The target is the YjbR protein from Bacillales.

Target sequence: MIHNKTINSIQGNELLSKVREIAIQFPEVTEAVDKFGHTSFRVKDKPFIMMGENEEGASLAIKTLKTTQQLLLEQPERFFKTRYIGQHGWTSLFTNQDLNWEEIEGYIKEAFLQTAPKKLSNEVLEAFQR

Starting minibinder sequence: NLEELLAGIDENVVMEVDMEVFHVIETHPGESKEVQLKMVYKIAKEHNVSEEAGKELFLEALAEEAQ

Computed backbone of the complex, before any changes:
Amino acid sequence: MIHNKTINSIQGNELLSKVREIAIQFPEVTEAVDKFGHTSFRVKDKPFIMMGENEEGASLAIKTLKTTQQLLLEQPERFFKTRYIGQHGWTSLFTNQDLNWEEIEGYIKEAFLQTAPKKLSNEVLEAFQR
Amino acid sequence: NLEELLAGIDENVVMEVDMEVFHVIETHPGESKEVQLKMVYKIAKEHNVSEEAGKELFLEALAEEAQ
């Protein structure tokens, strides 16, 4: 059983810092610790990234499209269905291995685009079409 | 069915209810299911979700935990 806790280790804070650097590039993103101790990144108060820490290390969950989730779960050594909320499209990465940050940035972008209101999503999409 | 019970409810609200329901199950393992369900009814009320929907989410969470 995994107990999600506030991130406070050196390794956990390093992971959080990298995720934060990516997430804050998107408009109107806020960072908050919820009542369960999860650090979440939100747009219009809707989370698209959730992080925590337990005895096994830091956790990283990203809200994915269910079709993306299906593809990622074909690599069970890298990805797993997020406990409790995976049925809502949340996919977790194993963080006790080298992470592909270029891919993670892509997953975070998808998460933002599916979570944000259309106006903000369109602004991001237009910026990438330049 | 559960889909009909949740019709018109924001997906983020359903997710929050799910998280709280799983939290009840995880943190009260010595309580009877009937006591746990009472807590779930409170959660449902707090999120403006019907008691019937809350009960179904609870039953699904219990089934998932049994796997």

All structures and binding outcomes described here are predicted rather than measured.

## Design 1

Glu20Tyr + His23Trp is computed to be unfavorable relative to the starting binder, which serves as the reference. Both original residues pack against target Phe36, and binder Glu20 also forms a salt bridge with target Lys35. The variant cannot be placed reliably on the target. Loss of the charge pair or crowding by the larger rings could be responsible.

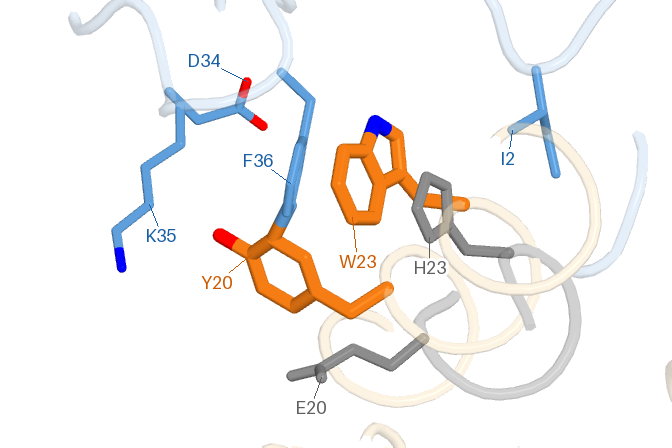
Glu20Tyr + His23Trp near target Lys35 and Phe36, with old side chains in gray, new ones in orange and target residues in blue. Dashes in these pictures mark polar contacts in a single prediction; only those that persist from model to model count as bonds in the text.

## Design 2

Glu64Asp is predicted to be tolerated but brings no gain and is not kept. This helix 4 residue exchanges a glancing contact with target Gln87 for one with target Tyr84, so shortening it appears to disturb little.

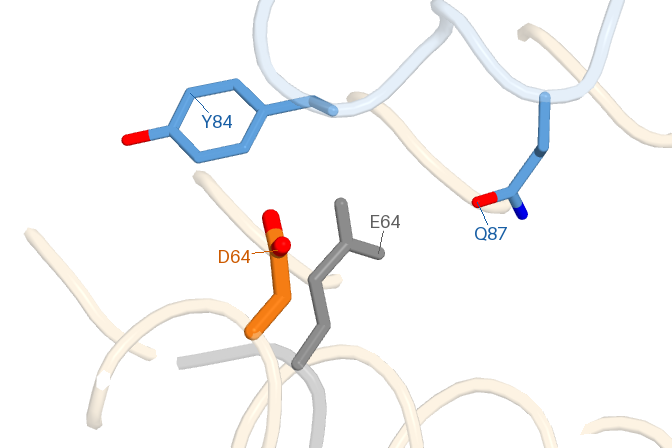
Glu64Asp beside target Tyr84 and Gln87.

## Design 3

Asn12Ser is computed to be neutral, and the reference stands. In helix 2, the asparagine only grazes target Asp45 and Pro47. The smaller serine rests against target Lys46, without evident benefit in this sequence.

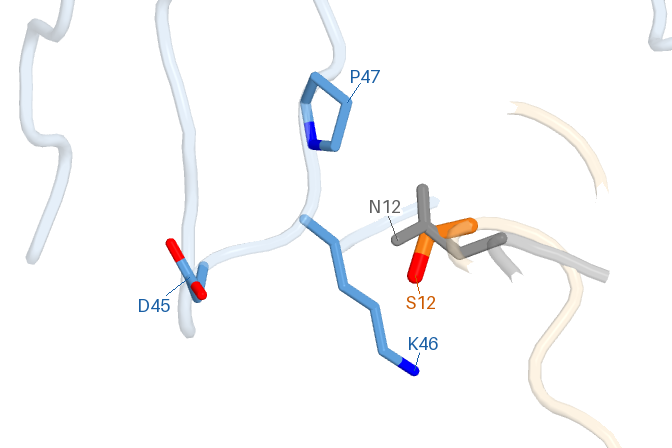
Asn12Ser with target Asp45, Lys46 and Pro47.

## Design 4

Asn12Trp + His23Leu + Glu65Arg is expected to hurt, and no dependable binding mode emerges. The substitutions put a large ring at a marginal contact, remove the histidine lying against target Phe36, and reverse the charge paired with target Arg83. Repulsion between arginines is plausible, but the effects cannot be separated.

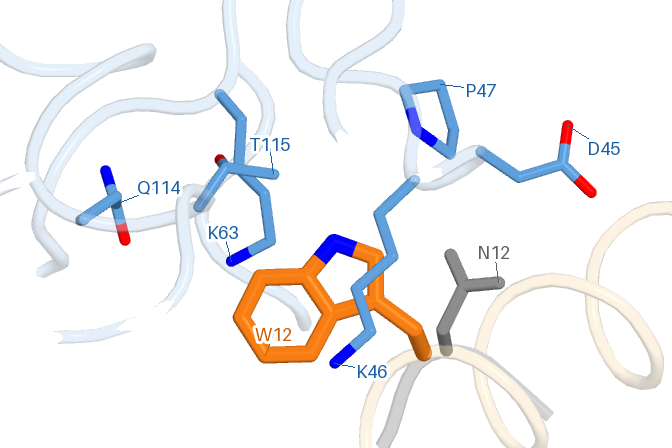
Asn12Trp amid target Asp45, Lys46, Pro47 and Lys63.

## Design 5

Glu26Ile is predicted to be tolerated, leaving the reference unchanged. The helix 2 glutamate hydrogen-bonds to target His3 and Tyr84, whereas isoleucine simply packs against that histidine. Either the hydrogen bonds contribute little or the nonpolar contact compensates for them.

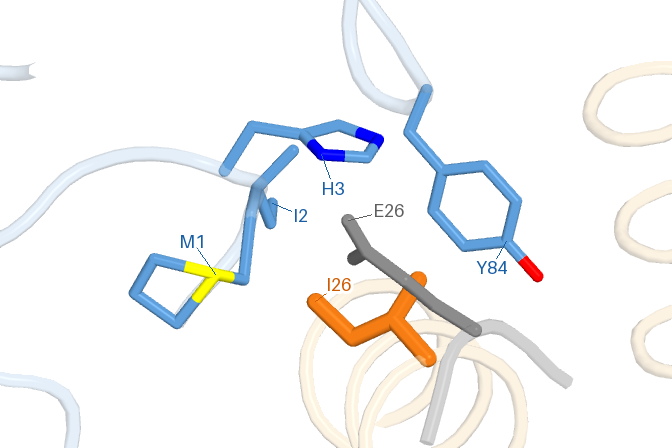
Glu26Ile near target Ile2, His3 and Tyr84.

## Design 6

Asp10Gln + Glu11Arg + Glu26Phe is predicted to be severely damaging. The binder's placement becomes uncertain, so only the old contacts offer clues. Binder Asp10, in the loop before helix 2, brushes target Lys46, and binder Glu11 forms a salt bridge with target Lys63. Removing both acids and adding a positive charge probably suits these lysines poorly. Phenylalanine also cannot keep the hydrogen bonds of binder Glu26.

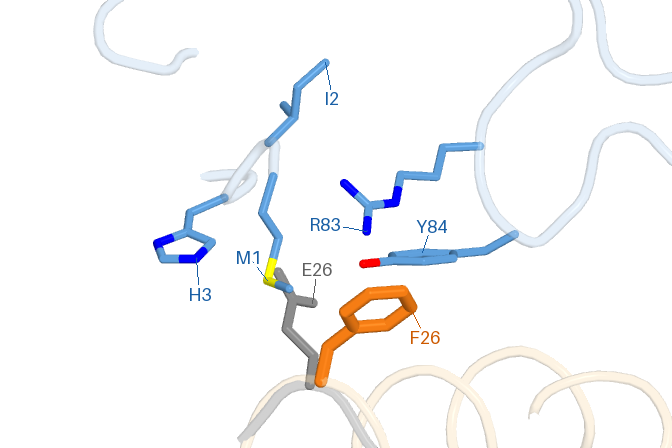
Glu26Phe overlaid on the reference pose, near target Ile2, His3 and Tyr84.

## Design 7

Glu11Asp + Glu65Ala is computed to be favorable and becomes the reference. The shorter acid at binder position 11 leaves target Lys63 to pack against and hydrogen-bond with target His88. Alanine gives up the salt bridge to target Arg83, while neighboring binder Glu64 gains packing and a hydrogen bond to the backbone of target Tyr84. Helix 4 may sit more closely, although either substitution could account for the gain.

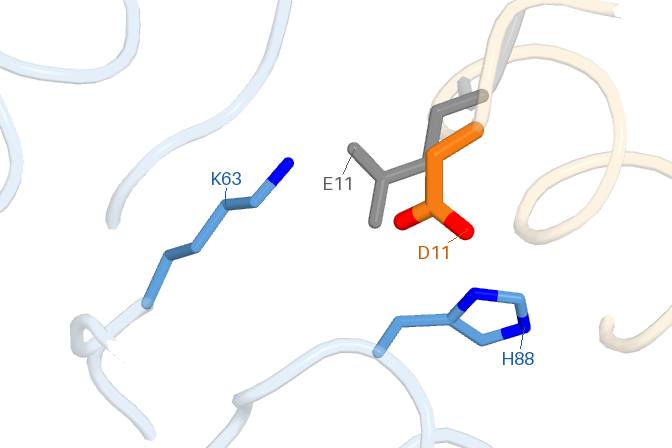
Glu11Asp with target Lys63 and His88.

## Design 8

Met15Val is expected to hurt and is not adopted. The helix 2 methionine reaches target Met50, Ile85 and His88. Valine loses the Met50 contact, and binder Asp11 stops packing against target His88, suggesting that the shorter side chain leaves this arrangement underfilled.

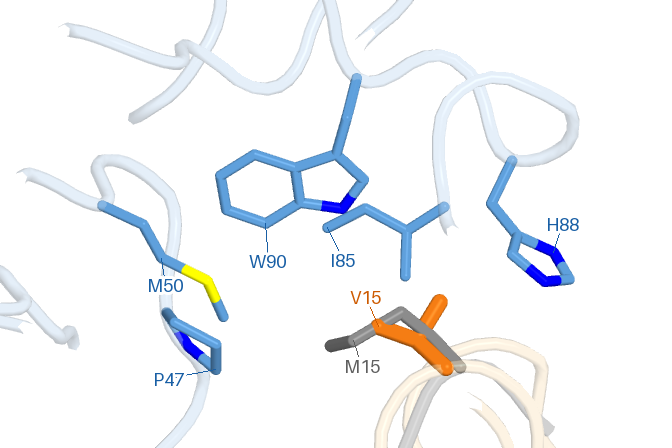
Met15Val among target Met50, Ile85, His88 and Trp90.

## Design 9

Leu6Val + Asn12Ser + Phe22Ala is predicted to be advantageous, and all three enter the reference. Binder position 6, in helix 1, has no persistent target contact before or after. Positions 12 and 22 keep their packing against target Lys46 and Tyr84, respectively. Elsewhere, binder Met15 reaches target Pro47, binder Ala61 meets target Tyr84, and the backbone of binder Glu64 hydrogen-bonds to target Arg83. Removing the phenyl ring may let helix 4 approach, but that substitution is not tested alone.

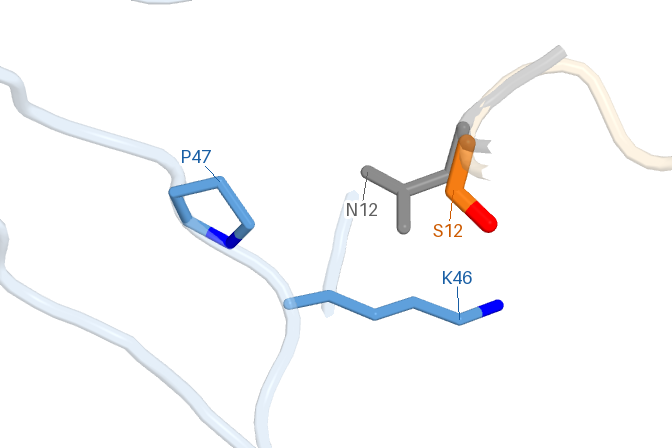
Asn12Ser beside target Lys46 and Pro47.

## Design 10

Met15Val, made in the updated reference, is expected to help and is carried forward. Valine retains target Ile85 and His88 but loses Pro47 and Trp90. Binder Asp11 and Val14 release target His88, while binder Asp18 gains packing against target Ile85 and His88, and binder Glu16 pairs with target Lys35. The contrast with design 8 suggests that the intervening substitutions let helix 2 settle differently around a compact side chain.

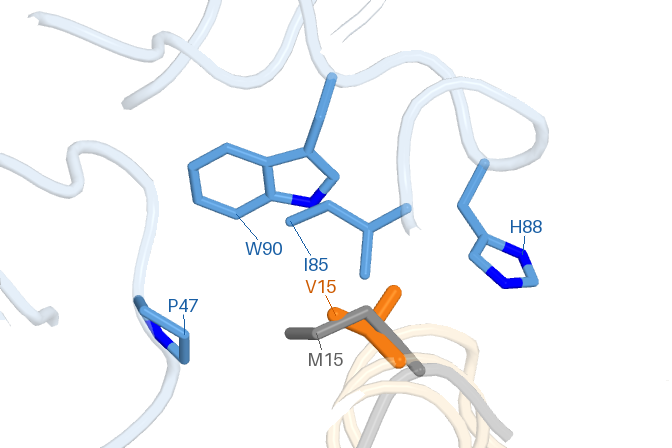
Met15Val with target Pro47, Ile85, His88 and Trp90.

## Design 11

The reversion Ser12Asn is computed to be unfavorable, so serine stays. Both residues pack against target Lys46, and the variant even adds a hydrogen bond from binder Glu60 to target Gln87, so the contacts do not explain the result. Given design 3, the preference for serine seems to depend on the surrounding sequence.

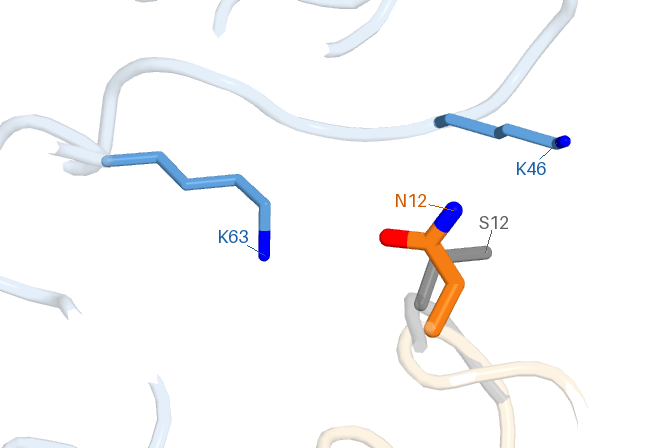
Ser12Asn near target Lys46 and Lys63.

## Design 12

Asp11Leu + Ser12Asp + Leu57Phe is predicted to be damaging. Binder Asp11 pairs with target Lys63 in the current reference, whereas leucine packs against target His88. The new binder Asp12 forms salt bridges with target Lys46 and Lys63. Binder position 57 loses its faint contact with target Gln87 and His88, and binder Met19 separates from target Met50. The added charge pairs apparently fail to offset the other changes.

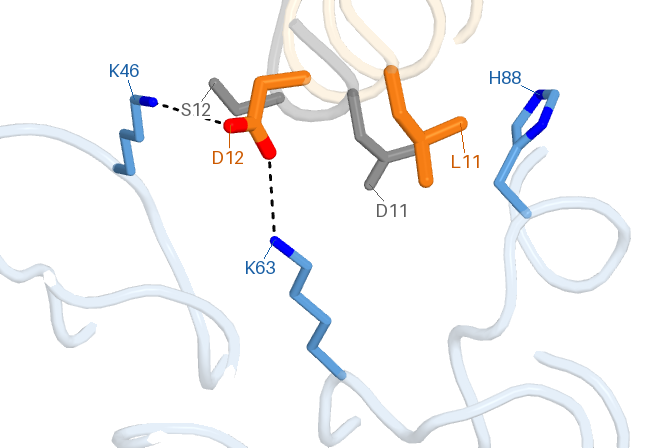
Asp11Leu + Ser12Asp with target Lys46, Lys63 and His88.

## Design 13

Glu16Trp + Asp18Ala + Ala65Val is expected to make little difference and is not retained. Tryptophan replaces the salt bridge to target Lys35 with packing across target Asp34, Lys35 and Phe36. Binder Ala18 loses the hydrogen bonds to target Gln87 and His88, while binder Val65 makes firmer contact with target Tyr84. New nonpolar packing may balance the lost polar interactions.

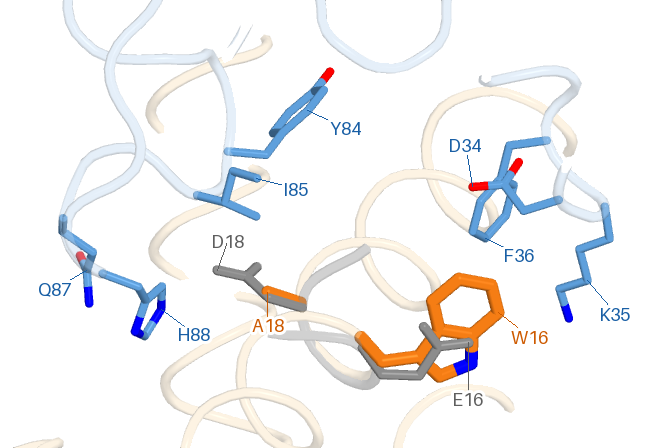
Glu16Trp + Asp18Ala near target Lys35, Phe36, Gln87 and His88.

## Design 14

Asp10Glu is computed to be unfavorable. Either acid forms a salt bridge from the binder loop to target Lys46, and the contacts reveal no clear cause. The longer, more flexible glutamate may be costlier to hold in place.

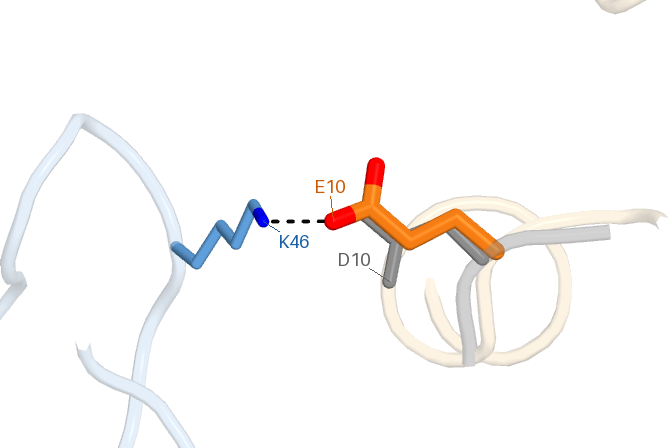
Asp10Glu beside target Lys46.

## Design 15

Ala65Leu is expected to hurt. Like alanine, leucine only skims target Arg83 and Tyr84, but the backbone of binder Glu64 loses its hydrogen bond to that arginine. The added bulk may displace the end of helix 4 without supplying useful packing.

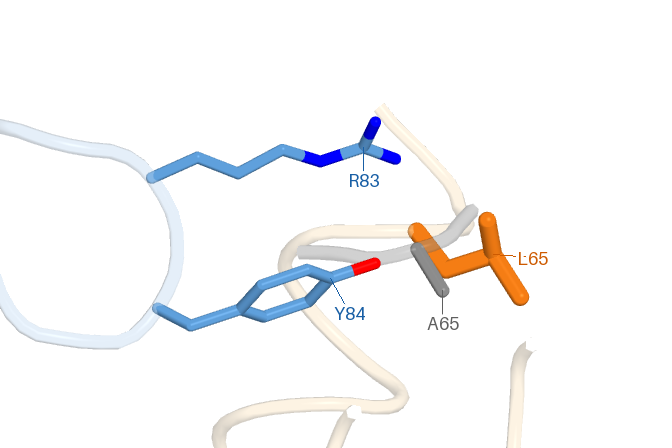
Ala65Leu with target Arg83 and Tyr84.

## Design 16

Asp10Tyr + Ala22Leu + Ala65Glu is computed to be strongly unfavorable and yields no credible complex. It removes the acid paired with target Lys46, enlarges the residue against target Tyr84, and restores the original glutamate near target Arg83. Any of these could contribute.

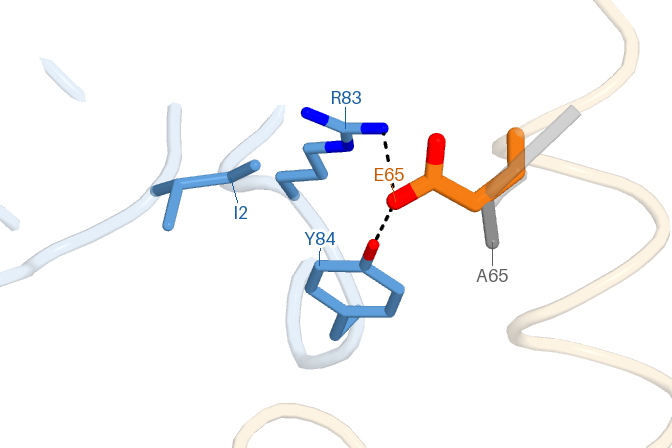
Ala65Glu near target Ile2, Arg83 and Tyr84.

## Design 17

Met19Phe is predicted to be highly damaging. In the reference, this methionine in the middle of helix 2 packs against target Phe36 and Met50, and its replacement alone leaves the binder without a reliable placement. The site probably needs a flexible hydrophobic chain and cannot accommodate a rigid ring.

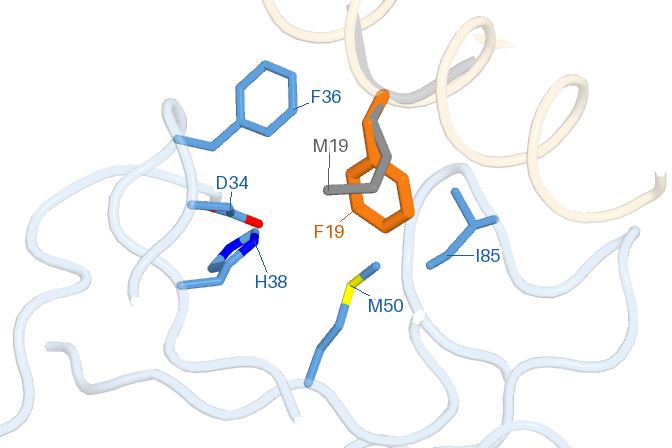
Met19Phe overlaid on the reference pose, among target Phe36, Met50 and Ile85.

## Design 18

Glu60His is predicted to be advantageous and joins the reference. The helix 4 glutamate makes only slight contact with target Gln87, whereas histidine both hydrogen-bonds to it and packs against it. Glutamate forms a hydrogen bond there in designs 11 to 14 without an overall gain, so the ring's packing or the removal of charge may be what matters.

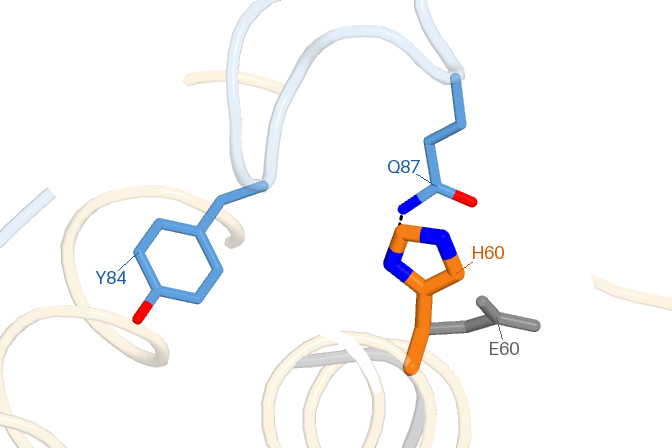
Glu60His beside target Tyr84 and Gln87.

## Design 19

Asp10Ser + Ala22Leu + Glu26Lys is expected to hurt greatly, and the bound arrangement is unresolved. In the reference, binder Asp10 pairs with target Lys46, binder Ala22 rests on target Tyr84, and binder Glu26 contacts target Ile2 and hydrogen-bonds to the same tyrosine. As in design 16, loss of the loop acid coincides with leucine at position 22, so neither can be singled out. Size alone is an incomplete explanation, since the starting binder accommodates Phe22.

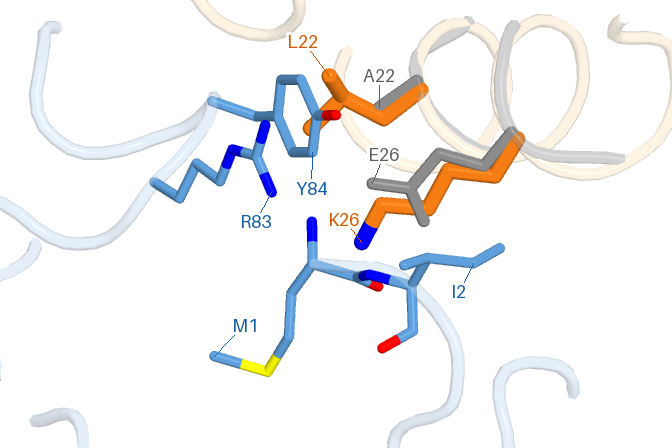
Ala22Leu + Glu26Lys overlaid on the reference pose, near target Ile2, Arg83 and Tyr84.

## Final design and target preferences

The best binder is design 18, which carries Leu6Val + Glu11Asp + Asn12Ser + Met15Val + Phe22Ala + Glu60His + Glu65Ala. It is computed to be far more favorable than the start, with a confidently predicted interface.

Final sequence: NLEELVAGIDDSVVVEVDMEVAHVIETHPGESKEVQLKMVYKIAKEHNVSEEAGKELFLHALAEAAQ

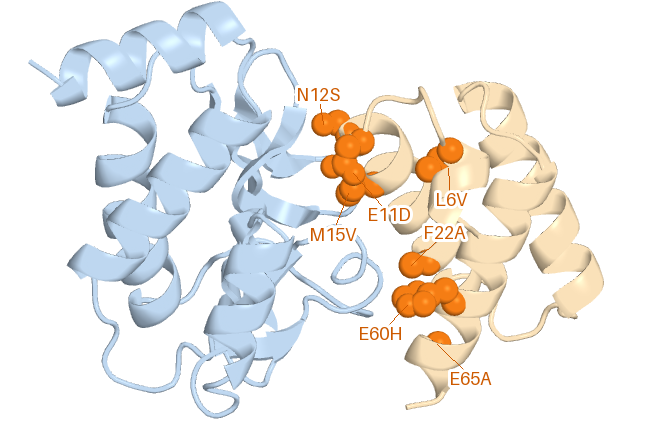
The final complex, with the target in pale blue, the binder in pale orange and side chains that differ from the start as orange spheres.

The predictions favor a closely fitted hydrophobic center on helix 2. Binder Met19 lies against target Phe36, Met50 and Ile85, and binder Val15 against target Ile85, His88 and Trp90, although valine is favored only after the substitutions of design 9. Alongside them, binder Ala22 meets target Tyr84, binder His23 meets target Phe36, and binder Asp18 hydrogen-bonds to target Gln87 and His88.

Around this center, acids face the target's lysines: binder Glu3, Asp10 and Asp11 pair with target Lys66, Lys46 and Lys63, respectively, and binder Glu16 and Glu20 with target Lys35. Short side chains are preferred at binder positions 10 (aspartate) and 12 (serine), while position 26 accepts glutamate or isoleucine in the starting sequence. On helix 4, the predictions favor histidine at position 60 against target Gln87, with binder Ala61, Glu64 and Ala65 lying along target Tyr84 and the latter two backbones bonding to target Arg83.

The predictions argue most directly against phenylalanine at binder position 19, and also against leucine at 65, glutamate at 10 and a return to asparagine at 12. Combinations that remove lysine-facing acids while adding bulk or positive charge are generally disfavored as well, though their individual substitutions remain untested.